Mutations in a minibinder against a Bacillota anti-sigma factor antagonist

The target was the anti-sigma factor antagonist from Bacillota.

Target sequence: MTSKVSFKVVDSHLIIKFEGELDNMATYQYKTKLCEVIKLNEFEMVIMDLNNVTFIDSSGIGLILGRYNQIQKYGGHLILCGINKHIKKTIQISGIASIIDIYEDSYDQLKQSEVLL

Starting minibinder sequence: QEDLQEIFAALYQFVKKQDIEELKEAAKLVEMAIEIAKEKKDDDDDDDDDDDDDDDDIDDLITALEALKGYIKEVIDDEIAYLEEQKKQ

Computed backbone of the complex, before any changes:
């Protein structure tokens, strides 16, 4: 299984879609690109959609938290969505919901319901 | 489960307020907590089976501690990068 990340810009929002495993190898691959994309524009809202993520460990959590710190420095907001059955327990026990807004529905589902607007 | 979430929420806020030296000390304490939790897992049973689901709470603790360790590392790395930017002025 290979992991993948893709980016979409909608207005002042950056949507980051992860696929596959968010582990040590994936975080090594993605960190620089994520930092550069976020730095390039100070997006008002960054949304990480994890709907297609099949596994996450502490390295993946660290990647998310590092981007949270980066976004907070310019006053932006980070949201996680698409919290599926494969990652839900790890996300819950990590405690990151205390500092990052989290939604179980995918970005496409939230956009359709207008929750993120 | 709720008690751990509240403790870790407080810990994330605490980490945000520390300088690099304090963060390095926090990372040492978290690593020590991980080691203690792993030793408790190894010692904790009268059963022959090491894969017993009754140990899920300590595995959850280890996972949360490792996530916190990763967060501390990211905060330290960001602060180091910030200081390097200042040296270019």
């Amino acid at each position: 299984m290979t992991s993948k990340v893709s980016f979409k810009v909608v207005d002042s929002h950056l949507i980051i879609k992860f696929e596959g495993e968010l582990d040590n190898m994936a975080t090594y691959q993605y960190k620089t690109k994520l930092c550069e994309v976020i730095k390039l524009n100070e997006f008002e809202m960054v949304i990480m959609d994890l709907n297609n993520v099949t596994f996450i460990d502490s390295s993946g959590i660290g990647l998310i938290l590092g981007r949270y710190n980066q976004i907070q420095k310019y006053g932006g907001h980070l949201i996680l969505c698409g919290i599926n059955k494969h990652i839900k327990k790890t996300i819950q026990i990590s405690g990151i919901a205390s500092i990052i807004d989290i939604y179980e529905d995918s970005y496409d589902q939230l956009k359709q319901s207008e929750v993120l607007l | 489960q709720e008690d751990l979430q509240e403790i870790f929420a407080a810990l994330y806020q605490f980490v945000k307020k520390q300088d690099i030296e304090e963060l390095k000390e926090a990372a040492k304490l978290v690593e020590m907590a991980i080691e203690i939790a792993k030793e408790k897992k190894d010692d904790d049973d009268d059963d022959d089976d090491d894969d017993d689901d009754d140990d899920d709470d300590i595995d959850d603790l280890i996972t949360a501690l490792e996530a916190l360790k990763g967060y501390i590392k990211e905060v330290i790395d960001d602060e180091i990068a910030y200081l390097e930017e200042q040296k270019k002025q």

All structures were computed, and the effects on binding estimated from them have not been tested by experiment.

(1) Y71V, in binder helix 3, was disfavored by the calculation relative to the starting design, which remained the incumbent. The mutation exchanged a large aromatic side chain for a small, branched one less suited to a helix. Neither design could be placed reliably on the target, so no particular contact accounted for the difference.

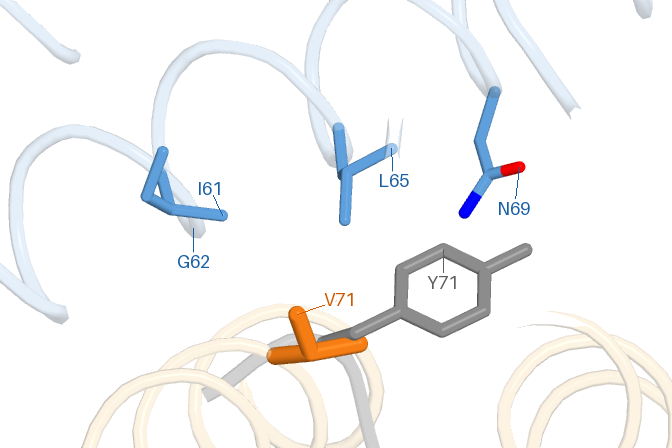
Binder mutation Y71V, with the old side chain in gray, the new one in orange and target I61, G62, L65 and N69 in blue. In every panel, a dashed line is a polar contact in that particular model; a bond that most other predictions lack is treated as absent in the text.

(2) Q5S and A9V in helix 1, combined with E74A in helix 3, came out behind in the prediction and were dropped. Together they shortened a polar side chain, enlarged a nonpolar one and removed a negative charge. The binding arrangement remained uncertain, and their effects could not be separated.

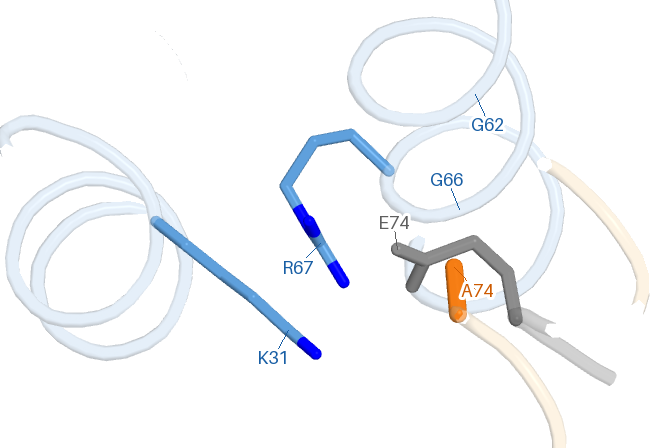
Binder mutation E74A with target K31, G62, G66 and R67.

(3) A9R, in helix 1, left the prediction essentially unchanged and was not kept. The long arginine side chain lay against target S98, whereas the alanine had no dependable placement, but this contact brought no clear advantage.

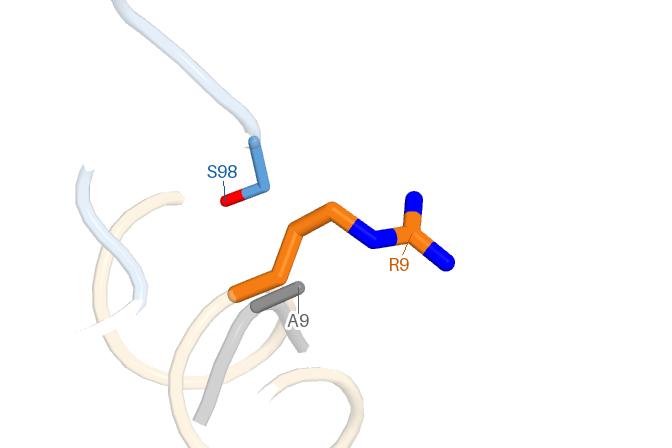
Binder mutation A9R beside target S98.

(4) The calculation disfavored a design with F8V and Y12W in helix 1 and E66I in helix 3. These mutations redistributed aromatic bulk and replaced an acid with a hydrophobic side chain. Without a well-defined complex before or after, the cause was unresolved, and the starting design stayed in place.

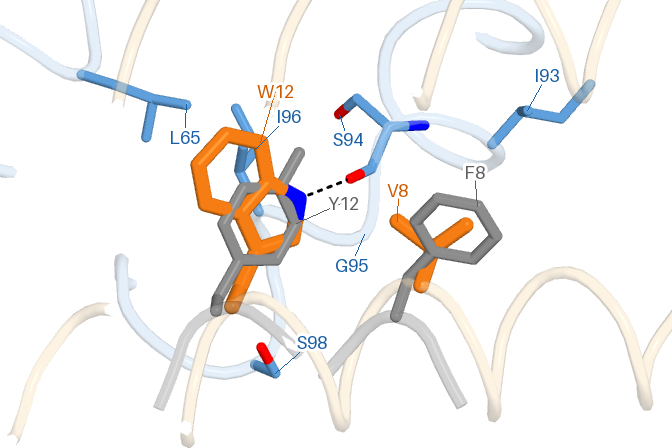
Binder mutations Y12W and F8V with target L65, I93, S94, G95, I96 and S98.

(5) A67W, in helix 3, came out behind the starting design in the prediction and was discarded. Tryptophan offered far more nonpolar surface than alanine but also needed far more room. The binder still had no reliable position on the target, leaving no contacts to interpret.

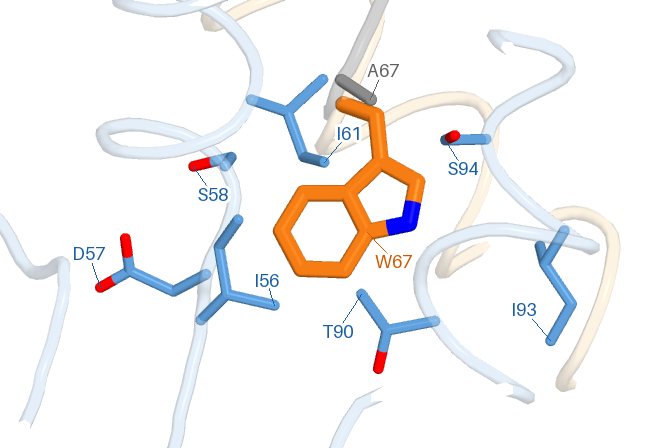
Binder mutation A67W with target I56, D57, S58, I61, T90, I93 and S94.

(6) With G70Y in helix 3, the modelled interface improved greatly, and this design became the incumbent. The previously uncertain complex now took a defined arrangement, in which the tyrosine rested against target S58 and S59 and formed a hydrogen bond with target N24. The ring probably supplied a contact surface that glycine could not, with a hydroxyl suited to this polar patch. Replacing a flexible glycine may also have steadied the helix.

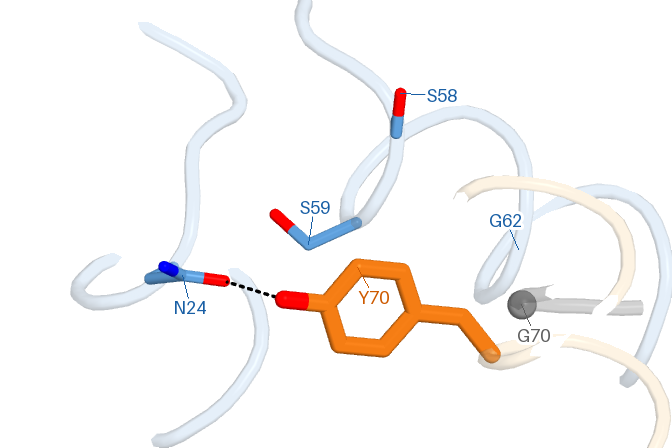
Binder mutation G70Y with target N24, S58, S59 and G62.

(7) Q5E, in helix 1, was disfavored by the calculation, so the glutamine was retained. Both side chains lay against target Q92, I93 and G95, but only glutamine made a hydrogen bond to the backbone of target Q92. Glutamate has nearly the same shape but cannot donate a hydrogen bond to a backbone carbonyl. That loss, perhaps with the cost of partly burying a charge, was the likely cause.

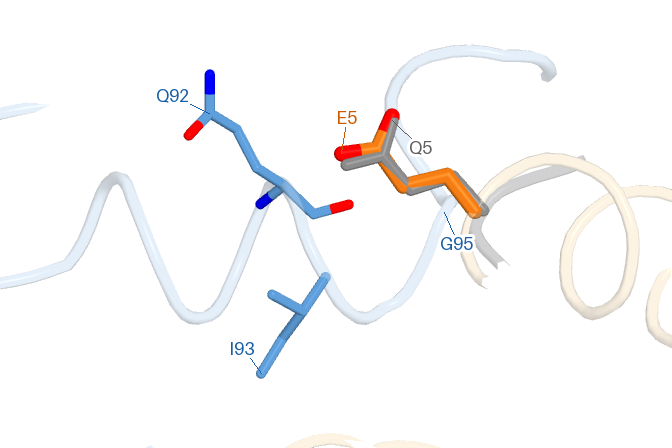
Binder mutation Q5E with target Q92, I93 and G95.

(8) E66K, in helix 3, came out ahead in the prediction and joined G70Y in the incumbent. The old glutamate and the new lysine each only grazed target S58, so direct contacts did not explain the gain. Reversing a charge on this very acidic binder may have eased repulsion within it or altered longer-range electrostatics with the target.

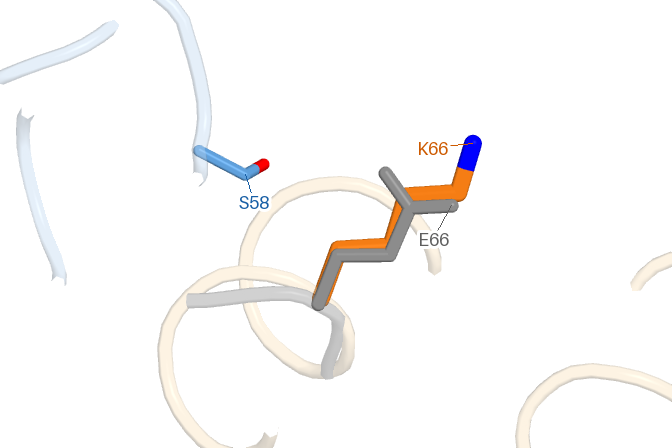
Binder mutation E66K beside target S58.

(9) When A9I and K16R in helix 1 were combined with D77N in helix 3, the modelled interface deteriorated sharply, and none was kept. In the incumbent, binder A9 lay at the fringe of target G95, S98 and I99, binder K16 met target N69, and binder D77 formed a salt bridge with target K31. The mutant could no longer be positioned reliably. Neutralizing the aspartate would remove that charge pair, although extra bulk in helix 1 could also have contributed.

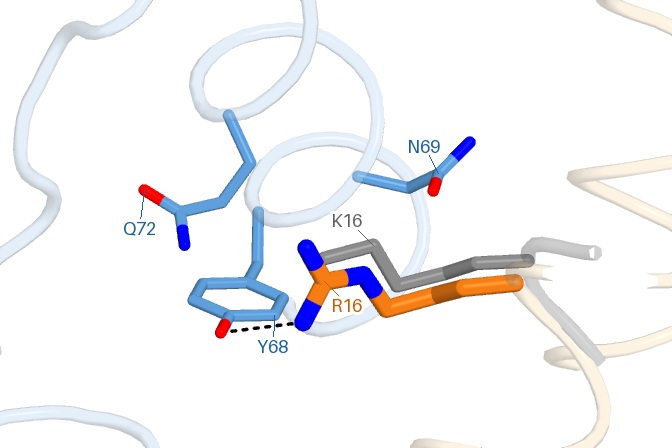
Binder mutation K16R with target Y68, N69 and Q72.

(10) D60H, T63I and Y71F, all in helix 3, were together favored by the calculation and carried forward. Each position kept its partners: binder residues 60 and 63 contacted target I93, the backbone of residue 63 hydrogen-bonded to target S58, and the ring at 71 lay across target L65, G66 and N69. Elsewhere, binder K16 gained contact with target Y68, while binder A67 lost contact with target S58. Less polar side chains plausibly suited the hydrophobic target I93 and L65, but no single mutation could be credited.

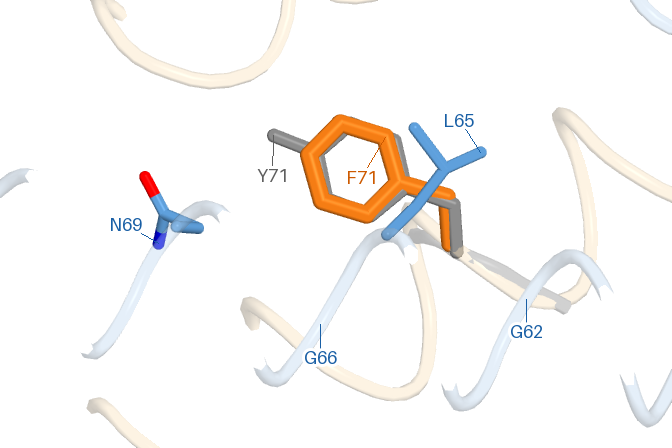
Binder mutation Y71F with target G62, L65, G66 and N69.

(11) A design carrying Y12W in helix 1 with K66R and E79D in helix 3 came out far behind in the prediction and was set aside. Binder Y12 had nestled among target L65, S94, I96 and I99, with a hydrogen bond to the S94 backbone. Binder K66 and E79 had only brushed target S58 and K73, respectively. The mutant gave no trustworthy complex. A poor fit of the larger indole, which lacks tyrosine's hydroxyl, was a plausible cause, but Y12W was never examined alone.

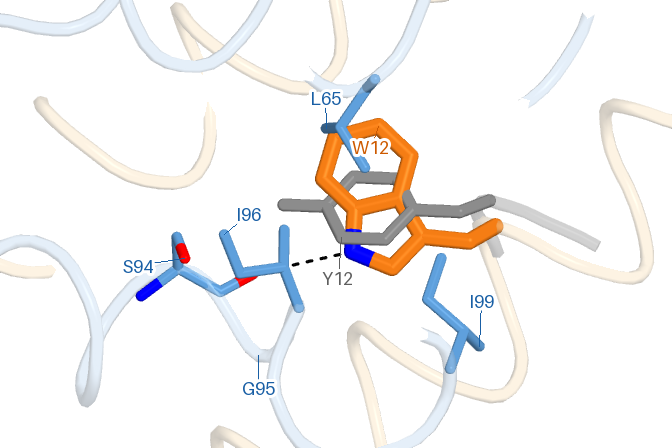
Binder mutation Y12W with target L65, S94, G95, I96 and I99.

(12) The calculation strongly disfavored K66R, A67G and E79F in helix 3, and the incumbent stood. Binder A67 had rested against target I61, while the other two positions made only marginal contact; after mutation, the binder's placement was uncertain. Glycine would remove the contacting methyl group and could loosen the helix. However, K66R was shared with the preceding design and could have contributed to both losses, and an exposed phenylalanine might also have been costly.

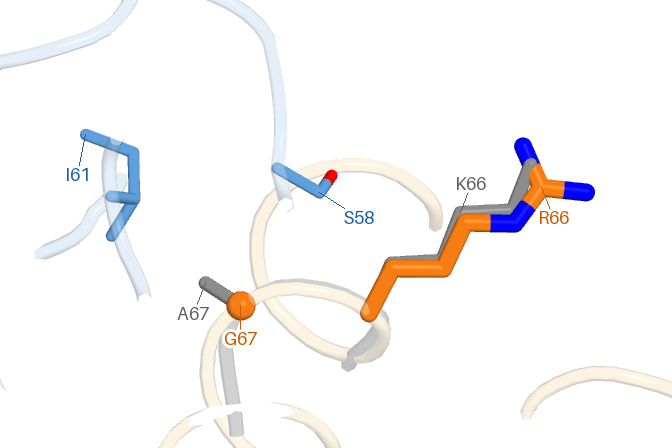
Binder mutations A67G and K66R with target S58 and I61.

(13) With I63V, K66Y and V75Q in helix 3, the modelled interface deteriorated severely, and the design was rejected. Binder I63 had contacted target I93 and made a backbone hydrogen bond to target S58, while binder K66 and V75 had skimmed target S58 and N69, respectively. No dependable arrangement remained. Valine could in principle keep the backbone bond, so reduced nonpolar contact, the lost charge at 66 or the added polarity at 75 seemed likelier explanations.

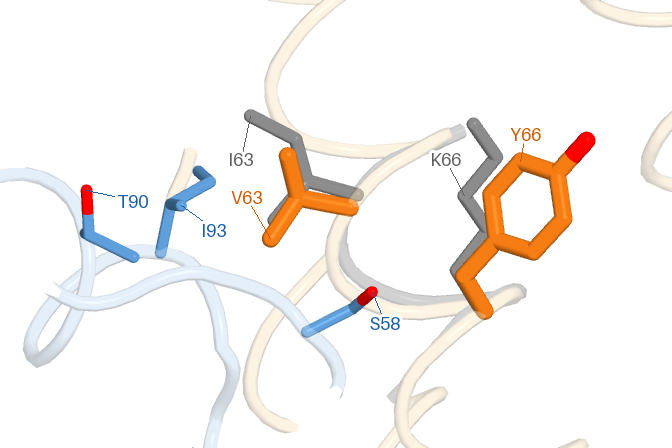
Binder mutations I63V and K66Y with target S58, T90 and I93.

(14) D53E, in the binder's acidic loop, came out about level with the incumbent in the prediction and was not adopted. Neither residue made a persistent contact with the target, consistent with little effect from lengthening the side chain while preserving its charge.

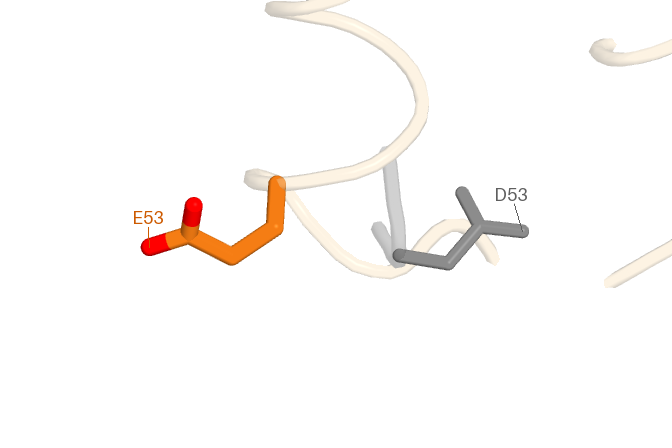
Binder mutation D53E, with the old binder superposed on the new pose and no target residue near enough to be drawn.

(15) The calculation showed no clear preference for D77E in helix 3, so the aspartate stayed. Either acid formed a salt bridge with target K31. In the mutant, binder D78 also paired with target K31 and binder K16 gained contact with target N69, while binder Y12 lost its packing against target S94. These shifts may have offset one another, and the charge pair appeared to tolerate either side-chain length.

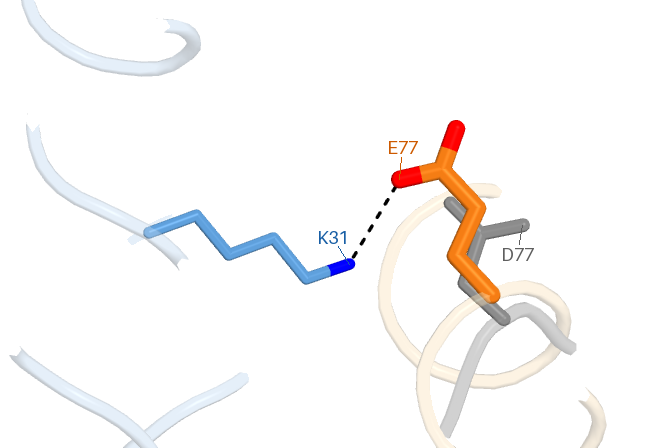
Binder mutation D77E beside target K31.

(16) H60Y, in helix 3, came out behind in the prediction and was not retained. Histidine had contacted target I93; tyrosine kept that contact and also reached target K89, while binder A67 regained contact with target S58. The contacts did not explain the decline, and touching more of the target was not sufficient to improve the design.

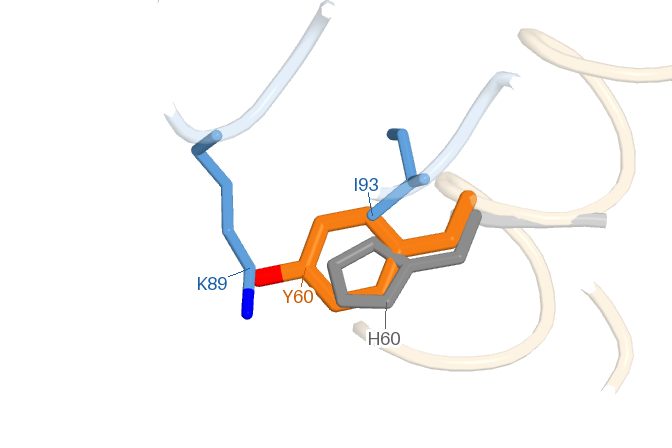
Binder mutation H60Y with target K89 and I93.

(17) A67L, E74Y and E85L, all in helix 3, were heavily disfavored by the calculation and dropped. Binder E74 had lain against target K31, L63 and G66 and formed salt bridges with target K31 and R67. Binder E85 had paired with target K39, and binder A67 had sat against target I61. The mutant lacked a well-defined binding arrangement. Removing both acids probably sacrificed charge complementarity, and leucine may have crowded position 67, but these effects were not isolated.

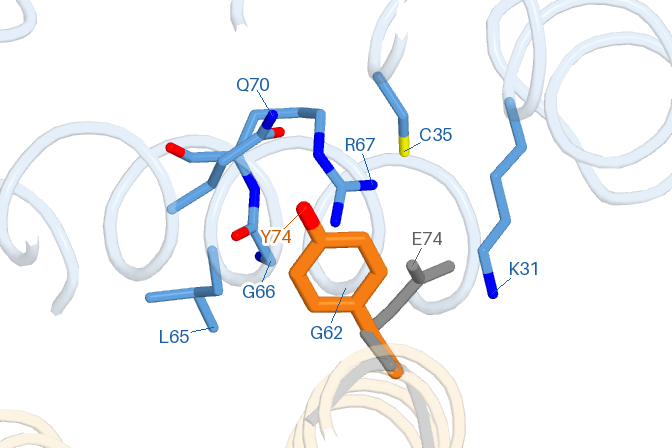
Binder mutation E74Y, with the variant superposed on the earlier design's pose, near target K31, C35, G62, L65, G66, R67 and Q70.

The best design overall was design 10, which carried D60H, T63I, E66K, G70Y and Y71F. It came out far ahead of the start in the prediction, and its interface was modelled with confidence.

Final minibinder sequence: QEDLQEIFAALYQFVKKQDIEELKEAAKLVEMAIEIAKEKKDDDDDDDDDDDDDDDDIDHLIIALKALKYFIKEVIDDEIAYLEEQKKQ

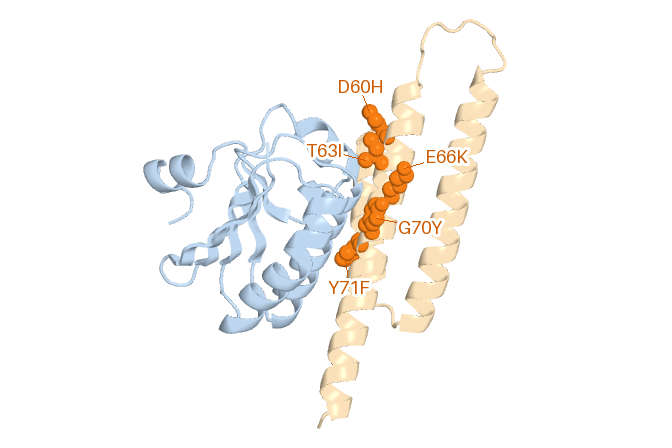
The final complex, with the target in pale blue, the binder in pale orange and the side chains that differ from the start as orange spheres.

Against this target, the predictions favored an interface carried by binder helices 1 and 3. The clearest gain came from tyrosine at 70, against target S58 and S59, although its hydrogen bond to target N24 did not persist in the final model. Nearby, the preferred binder surface was largely nonpolar: I63, alongside H60, against target I93, a small A67 against target I61, and an aromatic F71 over target L65 and G66. Helix 1 supplied hydrogen bonds, from Q5 and Y12 to the target backbone and from Q13 to target Y68, with the Y12 ring among hydrophobic target residues. Acids at binder positions 74, 77, 78 and 85 complemented the basic patch of target K31, R67 and K39, while lysine was favored over glutamate at the peripheral position 66.

The predictions argued directly against glutamate at binder position 5, tyrosine at 60 and, in the starting design, tryptophan at 67 or valine at 71. More tentatively, because the evidence came from combined mutations, they argued against replacing Y12, putting glycine or leucine at 67, or removing the salt-bridging acids.